A binder for signal peptidase I from Paenibacillus faces a chemically mixed site: exposed strands offer backbone hydrogen bonds, while oily side chains lie among polar and charged loops. Covering such a surface means burying hydrophobic groups without leaving polar ones stripped of water and short of a partner. All structures and binding outcomes here come from computation, not measurement.

The target sequence is: MRRFILFFLIVVMLSACNEKTNYQEFIVMGPSMEPTFKDGQIIKVDETYYDTNEIKRNDLIYFYNKQNNLKYVKRILGLPNEEINIMKDSILIEGVEILLPVKIIDNPYVGKYKTGLNEYFVIGDNYSDSLDSRMGGPIEKEQIIGKVIE

The starting design, an 89-residue minibinder, is: SKELEEYLKILKKELFLYYIPHYPFLKKYEEKVEEMLKNPEKYSNSDALEIEIILINFPKIYKEDPEWLKKKIKELKEMEKNGELVRAR

The two are predicted to dock like this:
């Protein structure tokens, strides 16, 4: 009993000092996040990250589809209550052109979109080969499971 | 099952909105998904996954190399069974 208590306290102390990063590994299926993630690449997801951190623009997220419970990875483009104008070679948020982590070369899905109070607009980094909020609309905060950390 | 039916409905939506407009010859998979929706007891989530894998990989395998595709389907079905996959579609 005393040895287990002391050992447990030491482990807890070390975890608190370094980082409380617990992650799950997944294998990427599909091209929609290229060049950021390639088909067959292993990624690491911290499913506790958003317990204490806000969801930020450009975050790479792991989320689920409400209808079939399948899991997806995409990038946050739109935050709640935003107007998103997607054009062939640029994206405007609230009328201001934004800098993207991956340059737009060919964007087949142009349009104007809006997010509601607890909604996020997600997009794949492979703009020409991604099924994302441009077609399916925004996702809700509850669908976001974790942040991709590698 | 209900899970299978929802999977197929999403695939049908994605075929209509994305795959067929980009690759009209993929229309044959819309017919297959419709048949599966009409007779869901004959099929499994693995059958829906096979269609999904074909759609995702089709632009890379335009020649439709049957042996490569068959191997890819087998590998990804095993990974899905083990909970190892995340979709980047």
């Amino acid at each position: 009993m005393r040895r287990f208590i002391l050992f447990f306290l030491i482990v807890v102390m070390l975890s608190a000092c370094n980082e409380k990063t617990n992650y799950q590994e997944f294998i990427v299926m599909g091209p929609s996040m290229e060049p950021t993630f390639k088909d067959g690449q292993i990624i690491k997801v911290d499913e506790t990250y958003y317990d204490t951190n806000e969801i930020k623009r450009n975050d790479l997220i792991y989320f689920y589809n409400k209808q079939n419970n399948l899991k997806y990875v995409k990038r946050i483009l739109g935050l709640p209550n935003e107007e998103i104008n997607i054009m062939k070679d640029s994206i405007l948020i609230e009328g201001v052109e934004i800098l993207l982590p991956v340059k737009i070369i060919d964007n087949p899905y142009v349009g104007k979109y809006k997010t509601g109070l607890n909604e996020y607009f997600v997009i794949g980094d492979n703009y020409s080969d991604s099924l994302d909020s441009r077609m399916g609309g925004p996702i809700e905060k509850e669908q976001i499971i974790g942040k991709v950390i590698e | 099952s209900k899970e299978l039916e929802e999977y197929l409905k999403i695939l049908k939506k994605e075929l209509f909105l994305y795959y067929i407009p980009h690759y009209p010859f993929l229309k044959k998979y819309e017919e297959k998904v419709e048949e599966m929706l009409k007779n869901p007891e004959k099929y499994s989530n693995s059958d829906a996954l096979e269609i999904e894998i074909i759609l995702i990989n089709f632009p890379k395998i335009y020649k439709e190399d049957p042996e490569w595709l068959k191997k890819k389907i087998k590998e990804l079905k095993e990974m899905e069974k083990n909970g190892e996959l995340v979709r980047a579609r």

The binder lays a short strand near its C-terminus between target strands, and its helices cover the surface nearby. Each candidate is made from the current lead, initially the starting design, and compared with it.

Q: What does L85M do in the binder's strand?

A: It brings a predicted loss. Leu85 rests against target Ile27 and Met29, whereas the methionine variant cannot be placed reliably. Both side chains are hydrophobic, so leucine's branched, less flexible shape may be what matters.

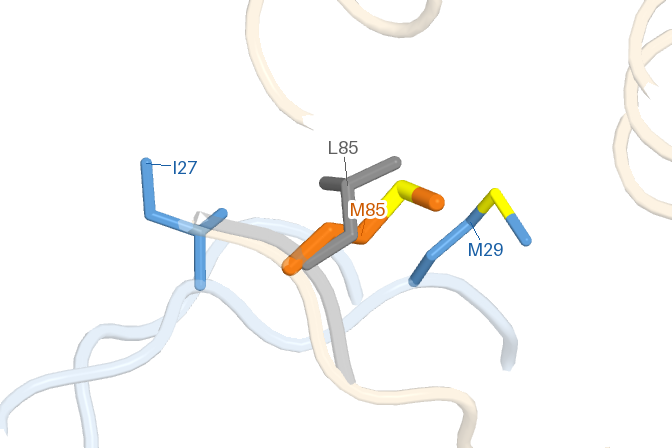
L85M is shown with target Ile27 and Met29, the old side chain in gray, the new in orange and the target residues in blue. Each close-up shows one of several predicted models, with close polar atoms joined by dashes; the text follows the consensus of the predictions, so the two can differ.

Q: How does E52F, in the binder's third helix, fare?

A: Predicted binding is much weaker. Glu52 lies against target Met29, and with phenylalanine the binder's position becomes uncertain. An aromatic ring often suits a methionine neighbor, but here it may be too bulky.

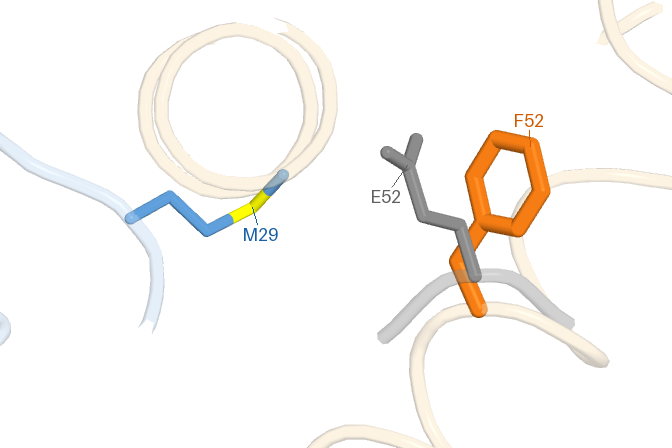
E52F is overlaid on the current lead's pose beside target Met29.

Q: What happens when E84K reverses a charge just before the binder's strand?

A: Predicted binding is essentially unchanged, and Glu84 stays. Either residue makes a backbone hydrogen bond with target Ile27, which probably explains why the side chain's charge matters little.

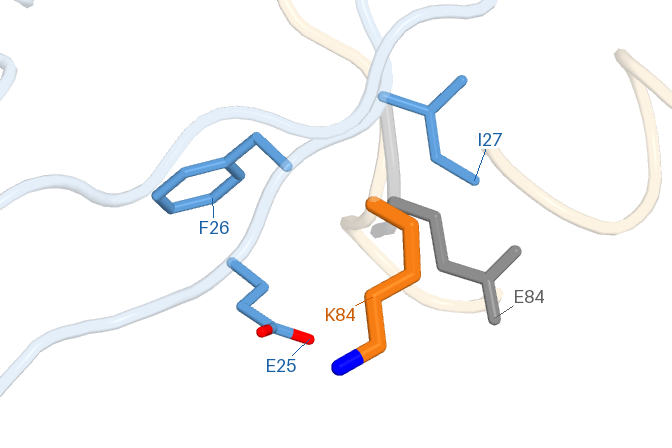
E84K appears with target Glu25, Phe26 and Ile27.

Q: What about E52Y, which puts a ring with a hydroxyl into the third helix?

A: The predicted loss is large. Glutamate's contact with target Met29 gives way to a complex with no dependable arrangement. Taken with phenylalanine, this suggests that the position has little room for a ring, or needs glutamate's polar end.

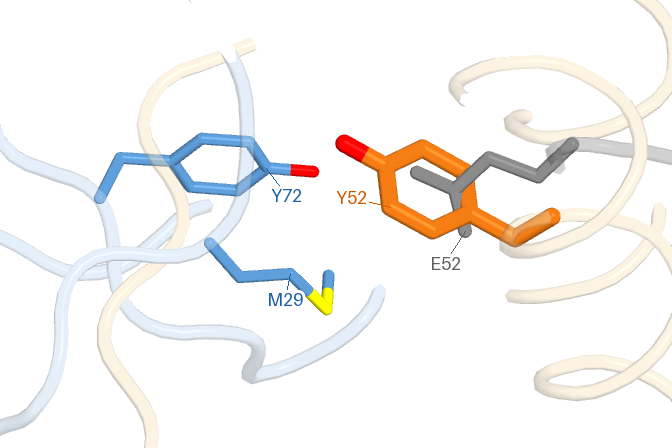
E52Y is drawn beside target Met29 and Tyr72.

Q: How does the binder's strand respond to V86F?

A: This candidate is expected to be a weaker binder. Val86 nestles among target Phe26, Val28, Ile43, Tyr62, Lys71, Tyr72 and Val73, while its backbone pairs with Ile27 and Met29. The variant has no trustworthy placement, plausibly because phenylalanine overfills this pocket.

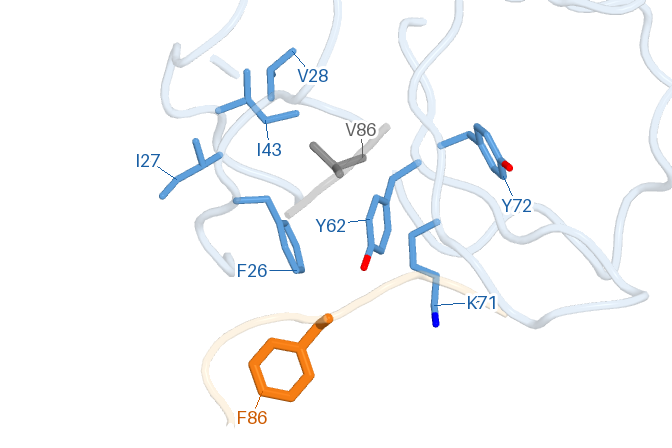
V86F is overlaid on the current lead's pose among target residues including Phe26, Val28, Ile43 and Tyr62.

Q: What comes of L49I, which moves a side-chain branch in the third helix?

A: The modelled interface improves, and this becomes the current lead. Leu49 touches target Met29, whereas Ile49 has no persistent target partner in this model. Elsewhere, binder Ile10 gains contact with target Gln67. The helices may settle differently, but the contacts do not clearly explain the gain.

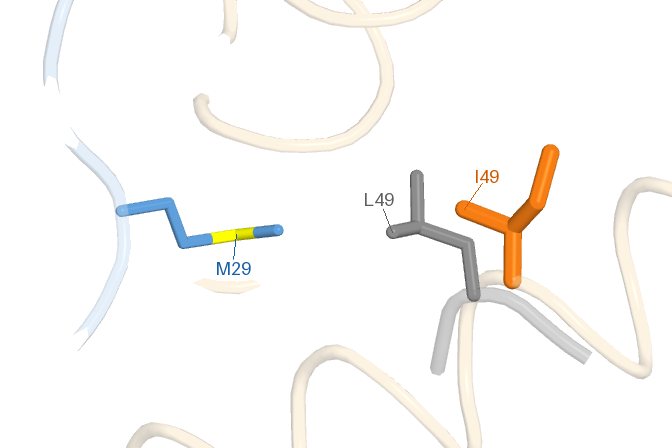
L49I is shown with target Met29.

Q: What if V86R places arginine in the strand?

A: The modelled interface deteriorates sharply. Valine occupies the pocket lined by target Phe26, Val28 and Ile43, and no reliable complex emerges with arginine. Burying a long, charged side chain among those residues is probably costly.

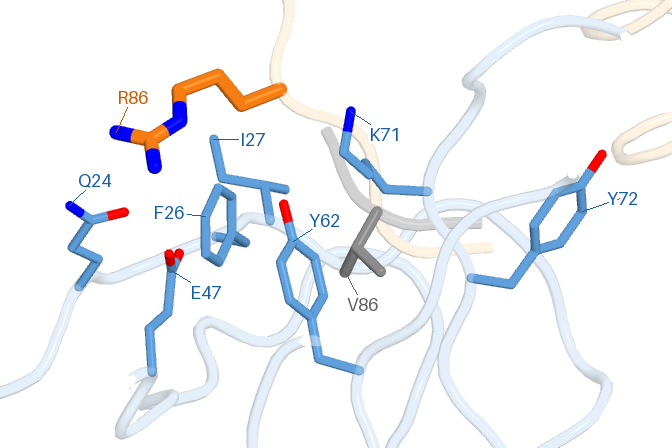
V86R is overlaid on the current lead's pose near target residues including Phe26, Tyr62 and Tyr72.

Q: One position along the strand, what does the charge reversal R87E do?

A: A much weaker binder is expected. Arg87 lies against target Met29, Leu70 and Tyr72, with backbone hydrogen bonds to Lys71 and Val73. The variant's contacts are uncertain, but shorter, negatively charged glutamate may be unable to replace the packing of arginine's long side chain.

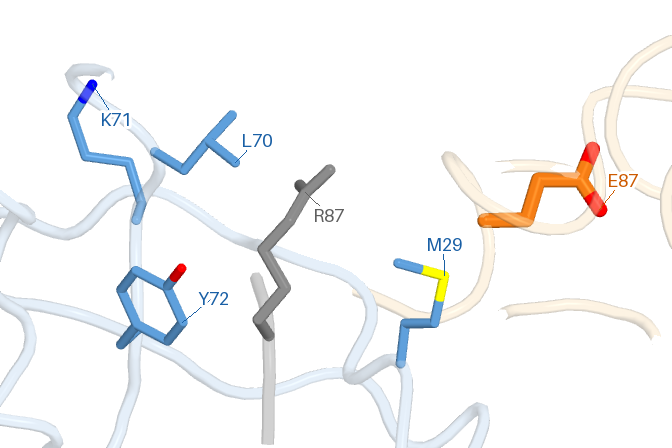
R87E is overlaid on the current lead's pose with target Met29, Leu70, Lys71 and Tyr72.

Q: How does K60R, which keeps a positive charge in the third helix, compare?

A: It gives a predicted gain and is carried forward. Lys60 forms a salt bridge with target Asp39, while Arg60 here leans on target Pro31. Binder Tyr18 also shifts its packing from target Asp129 to Ser130. Arginine's broad, flat end may cover the proline loop better.

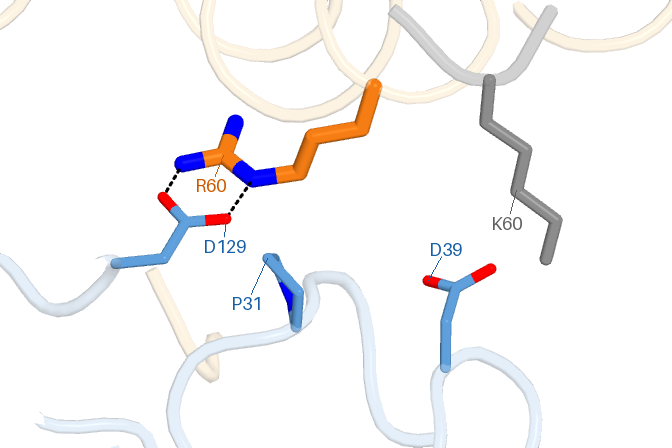
K60R appears with target Pro31, Asp39 and Asp129.

Q: In the binder's first helix, what is the effect of E14Y?

A: Predicted binding becomes far weaker. Glu14 contacts target Leu131, and the tyrosine variant finds no convincing position on the target. As at binder position 52, a hydrophobic neighbor apparently does not guarantee room for a ring.

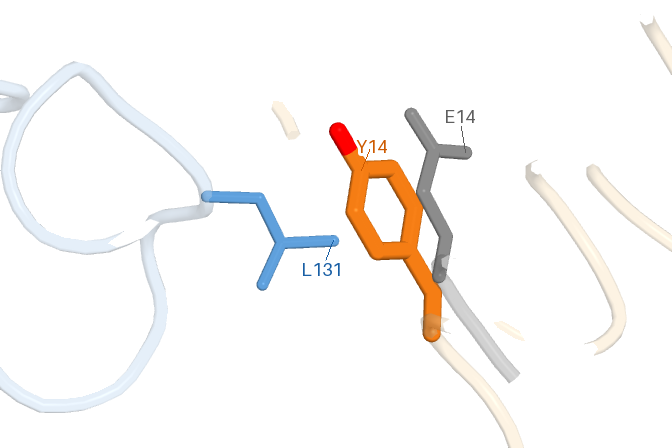
E14Y is drawn beside target Leu131.

Q: What follows when V86S puts a small polar residue into the strand?

A: The result is a large predicted loss. Valine's fit against target Phe26, Val28 and their neighbors is replaced by an uncertain binding arrangement. Serine probably underfills the pocket and favors a strand less. Together, the mutations here point to a need for both modest size and hydrophobicity.

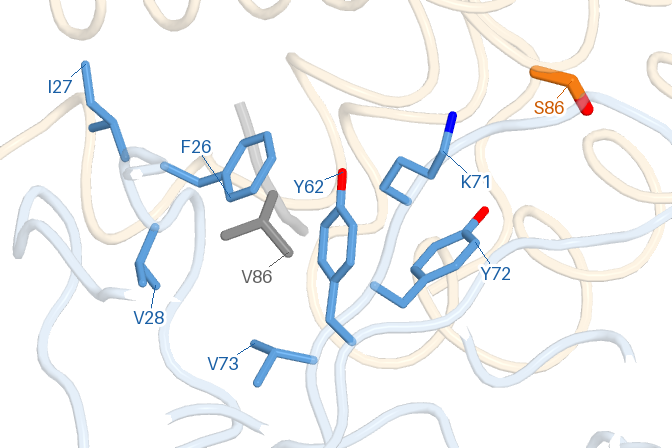
V86S is overlaid on the current lead's pose among target residues including Phe26, Val28, Tyr62 and Val73.

Q: What does H22K do in the first helix?

A: Predicted binding is stronger, so Lys22 joins the current lead. His22 touches and hydrogen-bonds to target Tyr109. Lysine instead donates a hydrogen bond to the backbone of target Ser128 and lies against Asp129. Its reach and positive charge may suit this acidic loop.

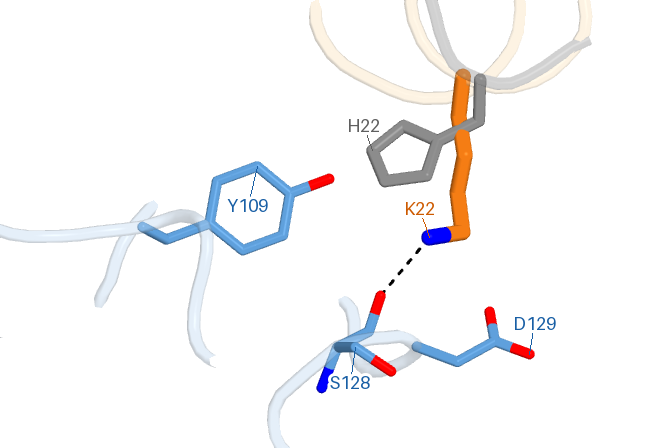
H22K is shown with target Tyr109, Ser128 and Asp129.

Q: How does I56E, in the third helix, turn out?

A: The modelled interface deteriorates badly. Ile56 covers target Met29, whereas glutamate only grazes Gly30 and Pro31, and binder Ile53 loses its own contact with Met29. Binder Glu6 now meets target Gln67, and binder Arg60 forms a salt bridge with target Asp39, but these apparently cannot repay the lost hydrophobic packing.

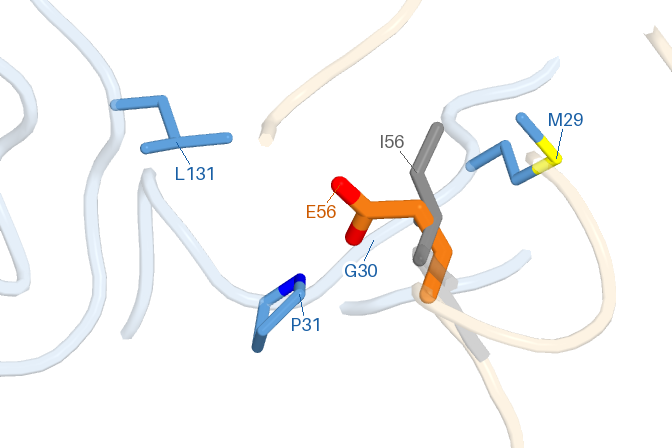
I56E appears with target Met29, Gly30, Pro31 and Leu131.

Q: What happens when M79S shortens a side chain in the fourth helix?

A: The candidate is expected to be a weaker binder. Met79 sits against target Ile27, which serine scarcely reaches. That lost cover seems to outweigh a new salt bridge from binder Lys72 to target Asp39 and a new hydrogen bond from binder Arg89 to target Tyr72.

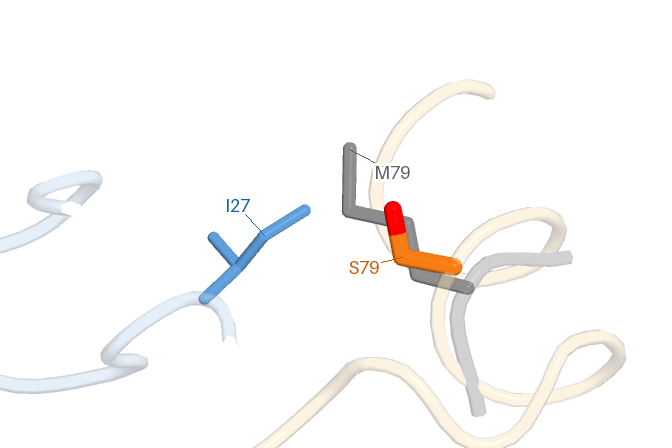
M79S is drawn beside target Ile27.

Q: What does I10L, an exchange of isomers in the first helix, bring?

A: A predicted gain makes this candidate the current lead. Both residues contact target Gln67, but binder Glu52 now hydrogen-bonds to target Tyr72. That bond, or leucine's greater preference for helices, may contribute, since the local contact alone offers no explanation.

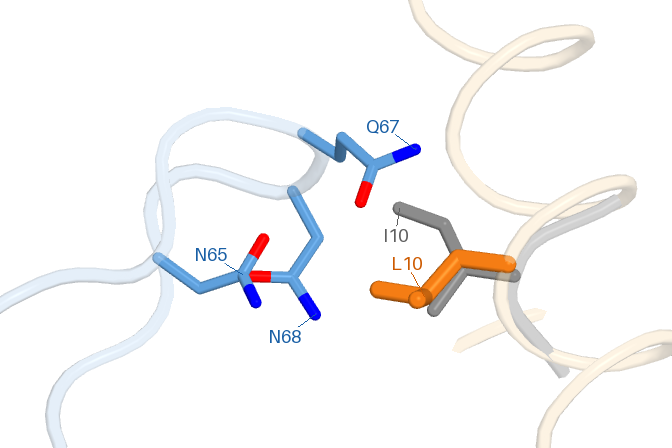
I10L is shown with target Asn65, Gln67 and Asn68.

Q: With Leu10 in place, how does I56E fare?

A: Predicted binding is weaker, and Ile56 stays. Glutamate contacts target Gly30 in place of Met29. Binder Tyr19 and Leu85 lose their packing against target Leu131 and Ile27, respectively, and the bond from binder Glu52 to target Tyr72 disappears. New contacts from binder Met79 and Arg87 to target Ile27 and Lys71 do not seem to compensate, again suggesting that Met29 prefers a nonpolar partner here.

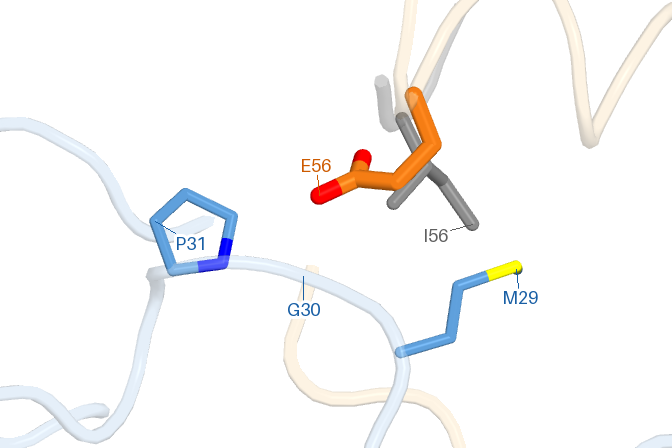
I56E appears with target Met29, Gly30 and Pro31.

The best design overall carries I10L, H22K, L49I and K60R. It is expected to be a much stronger binder than the starting design, and its interface is modelled with confidence.

Its sequence is: SKELEEYLKLLKKELFLYYIPKYPFLKKYEEKVEEMLKNPEKYSNSDAIEIEIILINFPRIYKEDPEWLKKKIKELKEMEKNGELVRAR

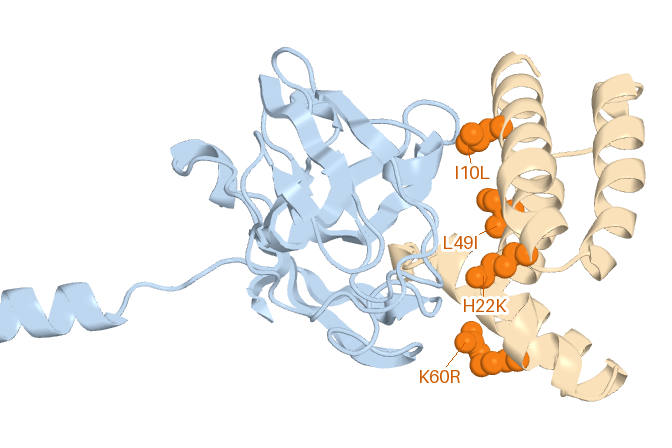
The final complex shows the target in pale blue and the binder in pale orange, with side chains that differ from the start as orange spheres.

The predictions favor a binder whose residues 84 to 89 form backbone hydrogen bonds with target Ile27, Met29, Ser32, Lys71, Val73 and Leu131. Within this stretch they favor leucine at 85, compact hydrophobic valine in the pocket at 86, and arginine's long side chain at 87. Position 84 accepts either glutamate or lysine.

Around the strand, they favor nonpolar cover for target Met29, supplied in the final model by binder Ile53, Ile56 and Leu76, and methionine over serine at binder position 79. Leucine is preferred at 10 and isoleucine at 49, which ends up against target Leu70, while binder Glu14, Tyr18 and Tyr19 surround target Leu131. Long positive side chains suit the acidic loops, with binder Lys22 beside target Asp129 and binder Arg60 forming a salt bridge with target Asp39 in the final model. The predictions argue against aromatic rings at binder positions 14 and 52, glutamate at 56 or 87, and bulky, charged or polar residues at 86.